Substitutions in a minibinder against human PHOSPHO2

The target is the human pyridoxal phosphate phosphatase PHOSPHO2.

Target sequence: MKILLVFDFDNTIIDDNSDTWIVQCAPNKKLPIELRDSYRKGFWTEFMGRVFKYLGDKGVREHEMKRAVTSLPFTPGMVELFNFIRKNKDKFDCIIISDSNSVFIDWVLEAASFHDIFDKVFTNPAAFNSNGHLTVENYHTHSCNRCPKNLCKKVVLIEFVDKQLQQGVNYTQIVYIGDGGNDVCPVTFLKNDDVAMPRKGYTLQKTLSRMSQNLEPMEYSVVVWSSGVDIISHLQFLIKD

Starting binder sequence: MAEEMLRQLYERARRSTAGEAMEELQELAAEARERLSPEEAARIIDLLFDLHFGRLRDRYRRR

A model of the two together, with the target as the first chain:
């Protein structure tokens, strides 16, 4: 019997946004007007592809980007949480579902030696091309009208859970740990014994509070967190049953 | 006063997804272009994006 832990990355595992953070590598920490105005709603990953090309065109090297990304701060208590999970790995499967990219997440997890915590990382595939530019692709195509074009976190979560069930793994509970508006969609998949853990003061919490005030059916529990220590406390409660 | 307003804008952007924050910044930029001279609009737009991506961001993030 296992609990599935599902993590967002930006503003959840790390205490900032990795895509905006990387802009510090640009000349004067600025994007030219035409580039910054090119973003269109729902096409964040395509926009980041253009940002990464711009950085490469300006001579920003892989090691400079890696240094910037590995300097991202972990959210308070997150290192403690991951050490707790490692000590209790027989009770948890852990995944990341993120709109960032595979290179950034890999760098962060490698630098902190936390690759062994996560059974799967679902995110936009990225790689350095032969010109030394970082490239990024959409994770998949999907038909959800709420999510960005690159990735629907609900589709990813459903497919993972179904695949695990086919392999004989049936989770007693899913705990979704996140912060943003793009985490609302996967939270709507959660059922009676499942837990949504929105970060205090962030969009996910505010949206779930509004849904509750509007008397929308919410089959799952909501447990707000400020730090990884709050998450540890709740996980300890769950595994003592 | 201006300092506190910038801090509040930073905090709101920080607590949004990057896409949501960018959409808000693009809306504010469009409004500035409509209401202000080109020189004034350029200055304010630069300030808004500097708050989110640039050197001004570092001032508020340390809190």
């Amino acid at each position: 019997m296992k609990i599935l832990l599902v993590f967002d990355f930006d503003n959840t595992i790390i205490d900032d946004n990795s895509d905006t953070w990387i802009v510090q590598c640009a000349p004067n920490k600025k994007l030219p007007i035409e580039l910054r105005d090119s973003y269109r709603k729902g096409f964040w990953t395509e926009f980041m592809g253009r940002v990464f090309k711009y950085l490469g065109d300006k001579g920003v090297r892989e090691h400079e980007m890696k240094r910037a990304v590995t300097s991202l701060p972990f959210t308070p208590g997150m290192v403690e949480l991951f050490n707790f999970i490692r000590k209790n790995k027989d009770k948890f499967d852990c995944i990341i579902i993120s709109d960032s990219n595979s290179v950034f997440i890999d760098w962060v997890l490698e630098a902190a030696s936390f690759h062994d915590i996560f059974d799967k990382v679902f995110t936009n595939p990225a790689a350095f091309n032969s010109n030394g530019h970082l490239t990024v692709e959409n994770y998949h195509t999907h038909s959800c009208n709420r999510c960005p074009k690159n990735l629907c976190k609900k589709v990813v979560l459903i497919e993972f859970v179904d695949k695990q069930l086919q392999q004989g793994v049936n989770y007693t509970q899913i705990v979704y740990i996140g912060d943003g508006g793009n985490d609302v969609c996967p939270v709507t998949f959660l059922k009676n014994d499942d837990v949504a853990m929105p970060r205090k003061g962030y969009t996910l919490q505010k949206t779930l509070s509004r849904m509750s005030q509007n008397l929308e059916p919410m089959e799952y529990s909501v447990v707000v967190w400020s730090s990884g220590v709050d998450i540890i406390s709740h996980l300890q409660f769950l595994i003592k049953d | 006063m201006a300092e506190e307003m910038l801090r509040q804008l930073y905090e709101r952007a920080r607590r949004s997804t990057a896409g949501e924050a960018m959409e808000e910044l693009q809306e504010l930029a469009a409004e500035a272009r409509e209401r202000l001279s080109p020189e004034e609009a350029a200055r304010i737009i630069d300030l808004l994006f500097d708050l989110h991506f640039g050197r001004l961001r570092d001032r508020y993030r340390r809190r």

All structures and outcomes here are computed, not measured, and each effect comes from comparing predicted interfaces.

We begin with Gly19Gln in the binder's second helix, where glycine only grazes target Tyr39 and Trp44. The variant is a better predicted binder and becomes the working design. Glutamine lies against target Trp44 and Pro148, probably filling space that glycine leaves empty. Next door, binder Glu20 gains hydrogen bonds to target Thr203 and the Gly181 backbone.

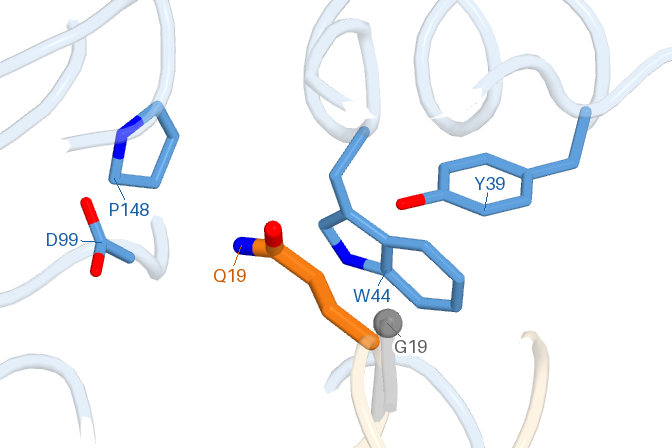
Gly19Gln, with the old side chain in gray, the new in orange, and target Tyr39, Trp44, Asp99 and Pro148 in blue. Here and below, any dashes link polar atoms that lie close in one sampled model; the discussion ignores those that don't recur across predictions.

Next come Gln19Pro, Gly54Asp and Asp58Trp. Besides that glutamine, they replace a loop glycine near target Lys29 and a fourth-helix aspartate that forms a salt bridge with the same lysine. Predicted binding is about the same, so the working design stays. Proline keeps target Trp44 but loses Pro148, the new aspartate brushes target Gln24, and tryptophan finds no lasting partner. The salt bridge appears dispensable in this combination.

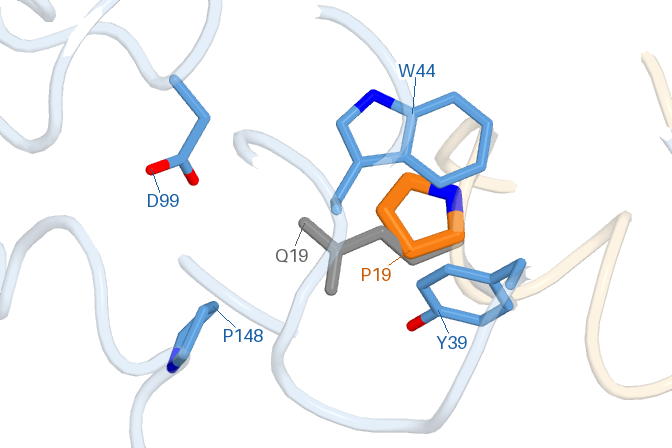
Gln19Pro beside target Tyr39, Trp44 and Pro148.

Now take Glu23Asp with Phe49Tyr. The glutamate, in the second helix, hydrogen-bonds to target Tyr39 and touches Lys41, while the third-helix phenylalanine rests against target Arg36. This is neither a better nor a poorer predicted binder, and it is set aside. Both conservative replacements keep their partners, which may explain the tie.

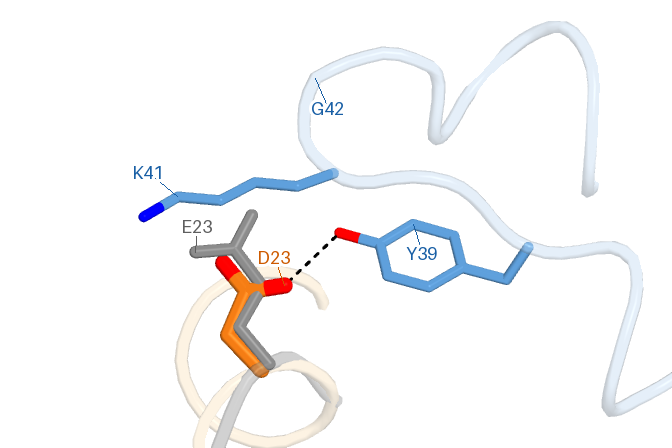
Glu23Asp near target Tyr39, Lys41 and Gly42.

Ser16Tyr and Phe49Lys change a loop serine lying close to target Asn11 and Thr203, and the ring beside target Arg36. The result is a far poorer predicted binder and is dropped. Its placement is too uncertain to read contacts from. Tyrosine might crowd the loop, or lysine might repel the arginine, but we cannot tell.

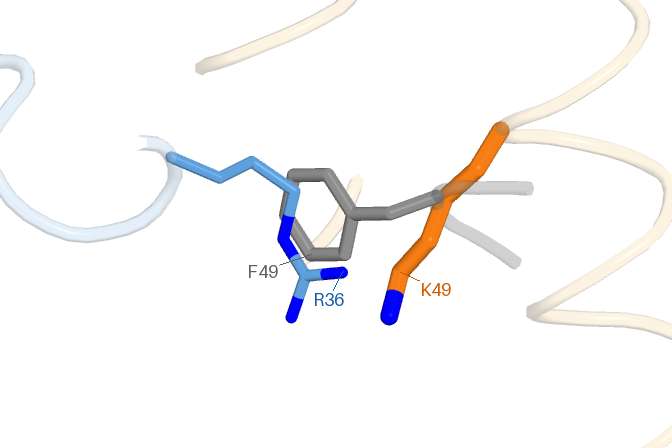
Phe49Lys with target Arg36.

What about Phe49Tyr alone, at that same contact with target Arg36? Predicted binding hardly moves, and we keep the working design. Tyrosine also leans on the arginine, suggesting that either flat ring suits it and the hydroxyl adds little.

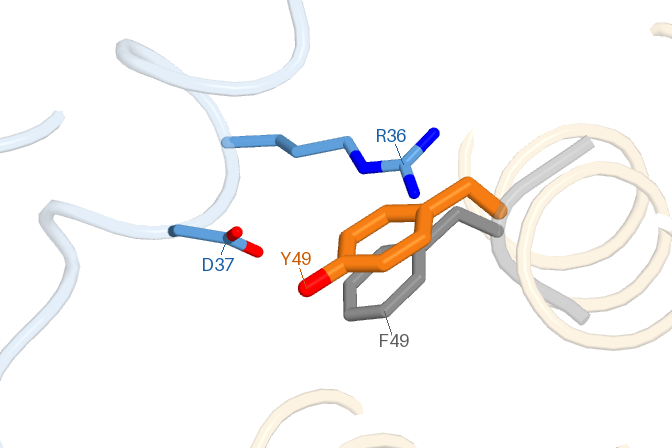
Phe49Tyr beside target Arg36 and Asp37.

Gln26Leu comes with Phe49Glu. The second-helix glutamine hydrogen-bonds to the backbone of target Tyr39, and the phenylalanine again meets target Arg36. Together they make a poorer predicted binder, which is not kept. Glutamate does gain a salt bridge to target Arg36 and a hydrogen bond to the Leu31 backbone, but leucine's side chain cannot hydrogen-bond and scarcely reaches the target. Losing the glutamine's bond, the ring, or both may outweigh the new charge pair.

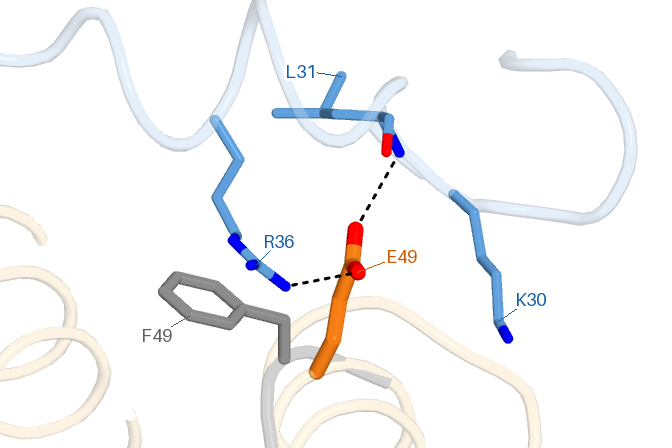
Phe49Glu among target Lys30, Leu31 and Arg36.

With Glu11Asp, Thr17Ser and Ser37Asp, only one of the old residues has a steady contact: the loop threonine, against target Gly180. The variant is a comparable predicted binder, and the working design stands. None of the new residues holds on to the target, so the threonine's contact seems to contribute little.

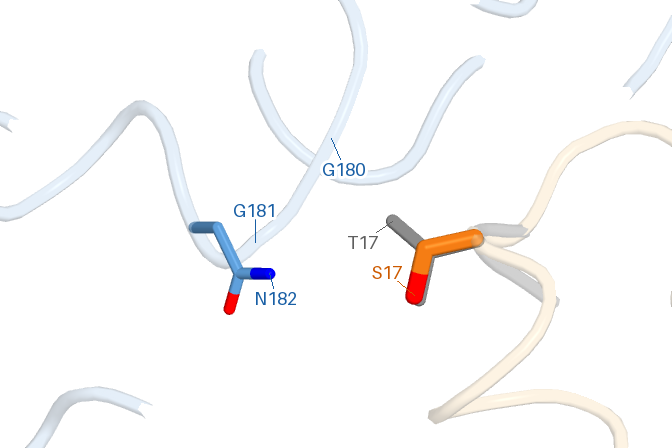
Thr17Ser near target Gly180, Gly181 and Asn182.

Ala2Ser and Glu3Asp sit at the binder's amino terminus, where neither old residue engages the target. Here we get a better predicted binder, and both are carried forward. The new residues make no steady contact either. The backbone of binder Ser16 gains a hydrogen bond to target Asn11, while binder Arg57 loses one to target Thr20, but the contacts do not really explain the gain.

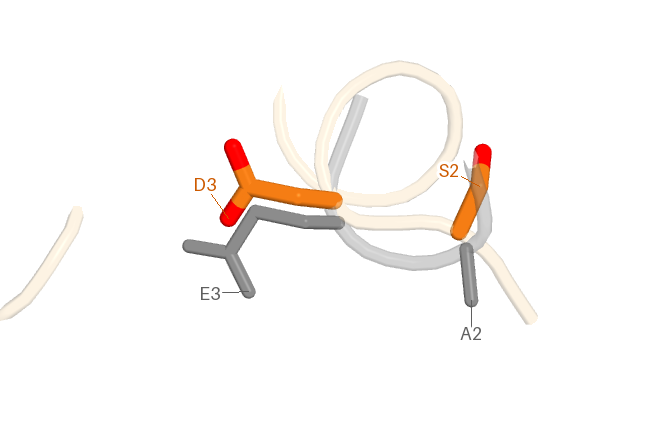
Ala2Ser and Glu3Asp, with no target residue close enough to draw.

We return to Glu23Asp, now alone, where glutamate meets target Tyr39 and Lys41. Predicted binding is essentially unchanged, so it is not adopted. Aspartate preserves the hydrogen bond to the tyrosine, and apparently either length of acidic side chain can reach.

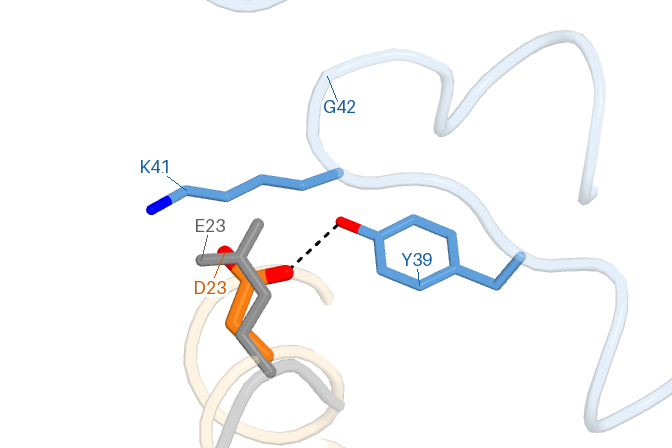
Glu23Asp beside target Tyr39, Lys41 and Gly42.

The next variant combines Ala13Met, Glu23Asp and Phe49Tyr. The first-helix alanine has no stable partner, the glutamate meets target Tyr39 and Lys41, and the phenylalanine meets target Arg36. A better predicted binder results, and it becomes the working design. Methionine has no stable partner either, and the other two keep theirs. Elsewhere, binder Gln26, His52 and Phe53 gain contacts with target Tyr39, Thr20 and Leu31, respectively. The helices may settle more snugly, although no single substitution can take the credit.

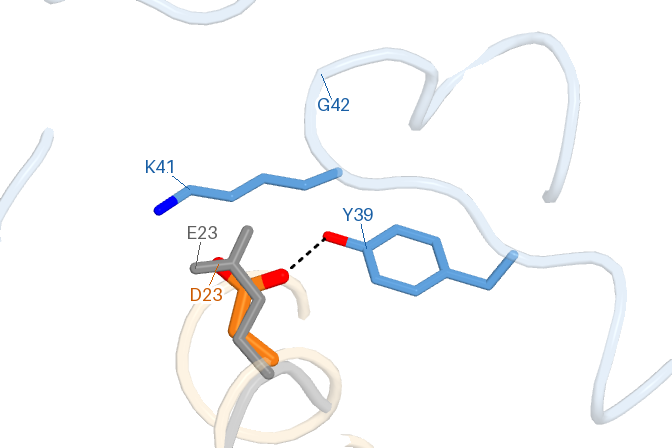
Glu23Asp, one of the combined substitutions, with target Tyr39, Lys41 and Gly42.

Now consider Met5Glu, Gln19Gly and Tyr49Phe. The methionine is off the interface, the glutamine touches target Trp44 and Pro148, and the tyrosine touches target Arg36. This is a slightly poorer predicted binder, and we leave it. Glutamate stays off the interface and phenylalanine keeps the arginine. Glycine makes a backbone hydrogen bond to target Tyr39 but gives up the glutamine's packing, a plausible cost given our first variant.

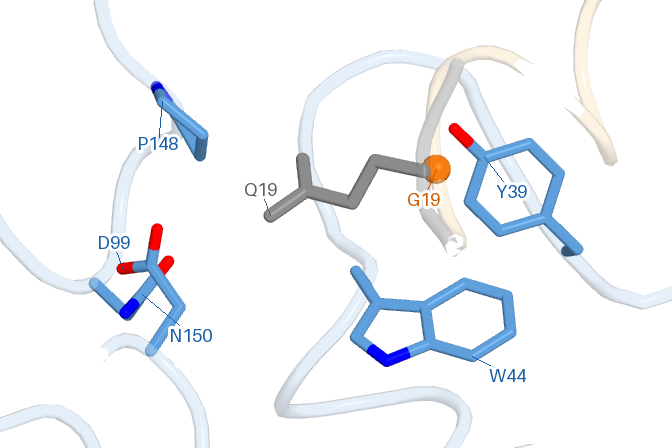
Gln19Gly near target Tyr39, Trp44 and Pro148.

Ser2Ala, Glu11Asp and Asp23Glu alter two residues without steady contacts and the aspartate beside target Tyr39 and Lys41. The combination is a poorer predicted binder and is discarded. Contacts at the substituted positions are unchanged, so they offer no explanation. Binder Ser16 does lose its backbone hydrogen bonds to target Asn11 and Asn17, hinting at an indirect shift in the loop.

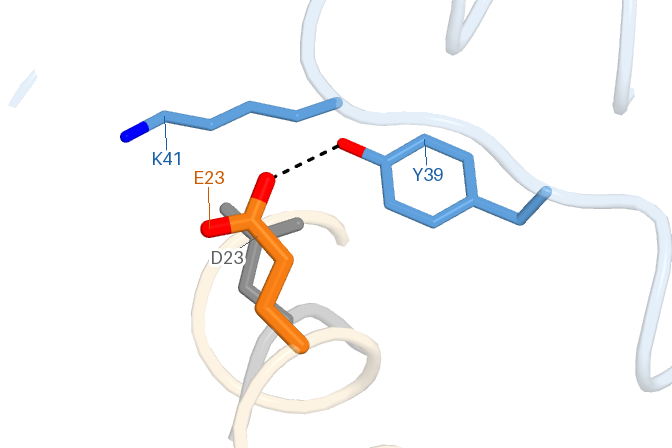
Asp23Glu beside target Tyr39 and Lys41.

Then we have Thr17Arg, Ala18Thr and Phe53Tyr. The threonine touches target Gly180, and the alanine, opening the second helix, touches target Asn17 and Trp44. The third-helix phenylalanine nestles among target Thr20, Val23 and Leu31. This variant is a much poorer predicted binder, so the working design remains. Yet arginine forms a salt bridge with target Asp99, the new threonine hydrogen-bonds to target Asn17, and tyrosine keeps the ring's neighbours. Binder Arg14 and Ser16, however, lose hydrogen bonds to target Asn11. Extra bulk may displace the loop, or a hydroxyl may sit badly in the largely nonpolar patch.

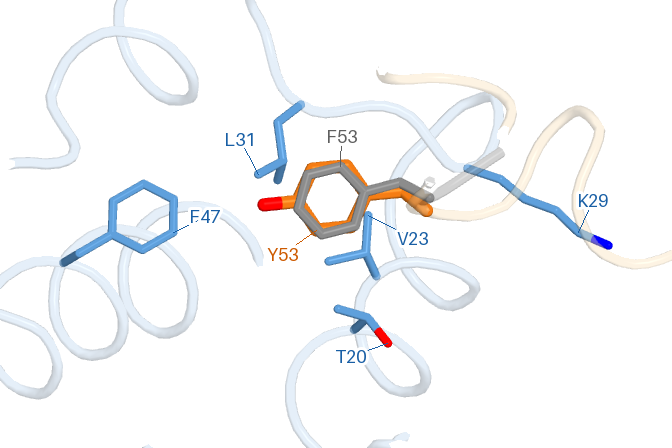
Phe53Tyr among target Thr20, Val23, Leu31 and Phe47.

Another variant joins Arg14Phe, Thr17His and Asp50Thr. The first-helix arginine forms salt bridges with target Asp15 and Asp16 and hydrogen-bonds to target Asn11. The threonine touches target Gly180, and the third-helix aspartate skims target Lys30. We get a far poorer predicted binder, which is rejected. Histidine hydrogen-bonds to target Asp99 and Asn182, but the other new residues find no partner. Losing the arginine's polar network is a likely cause, since phenylalanine has no charge to offer the aspartates, though a larger residue at binder position 17 may also disturb the loop.

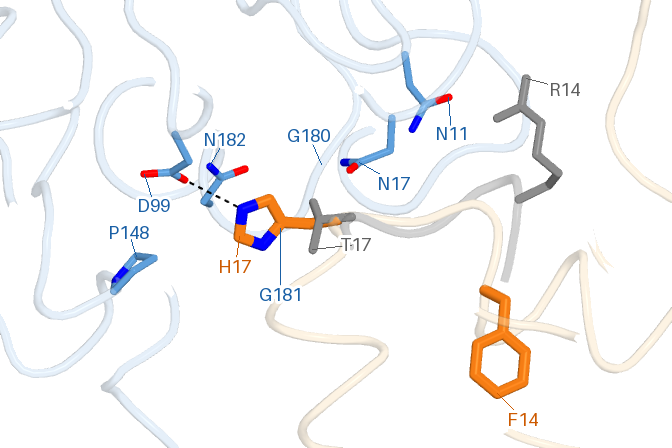
Thr17His and Arg14Phe near target Asn11, Asp99, Gly180 and Asn182.

The best design overall carries Ala2Ser, Glu3Asp, Ala13Met, Gly19Gln, Glu23Asp and Phe49Tyr. It is a far better predicted binder than the start, with a confidently modelled interface.

Final binder sequence: MSDEMLRQLYERMRRSTAQEAMDELQELAAEARERLSPEEAARIIDLLYDLHFGRLRDRYRRR

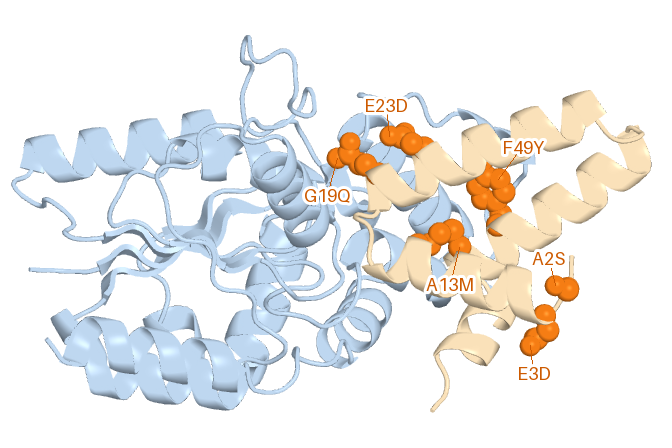
The final complex, with the target in pale blue, the binder in pale orange, and side chains that differ from the start as orange spheres.

So what does this target want? The predictions favor glutamine over glycine at binder position 19, against target Trp44 and Pro148, the one gain traced to a single substitution. They also favor designs that keep binder Arg14 facing target Asp15 and Asp16, followed by small residues at positions 16 to 18, where the backbone bonds to target Asn11 and Asn17.

Further along, the favored binder meets target Tyr39 with either acidic residue at 23 and glutamine at 26, and meets target Arg36 with an aromatic ring at 49. Binder Met22 and Phe53 cover largely nonpolar target surface, though neither is tested alone.

The things to avoid are inferred from combined substitutions: bulk around the binder's first loop, loss of its Arg14 or Gln26, and a charge of either sign at 49. A new salt bridge does not ensure a better predicted binder, and positions outside the interface can still shift the prediction.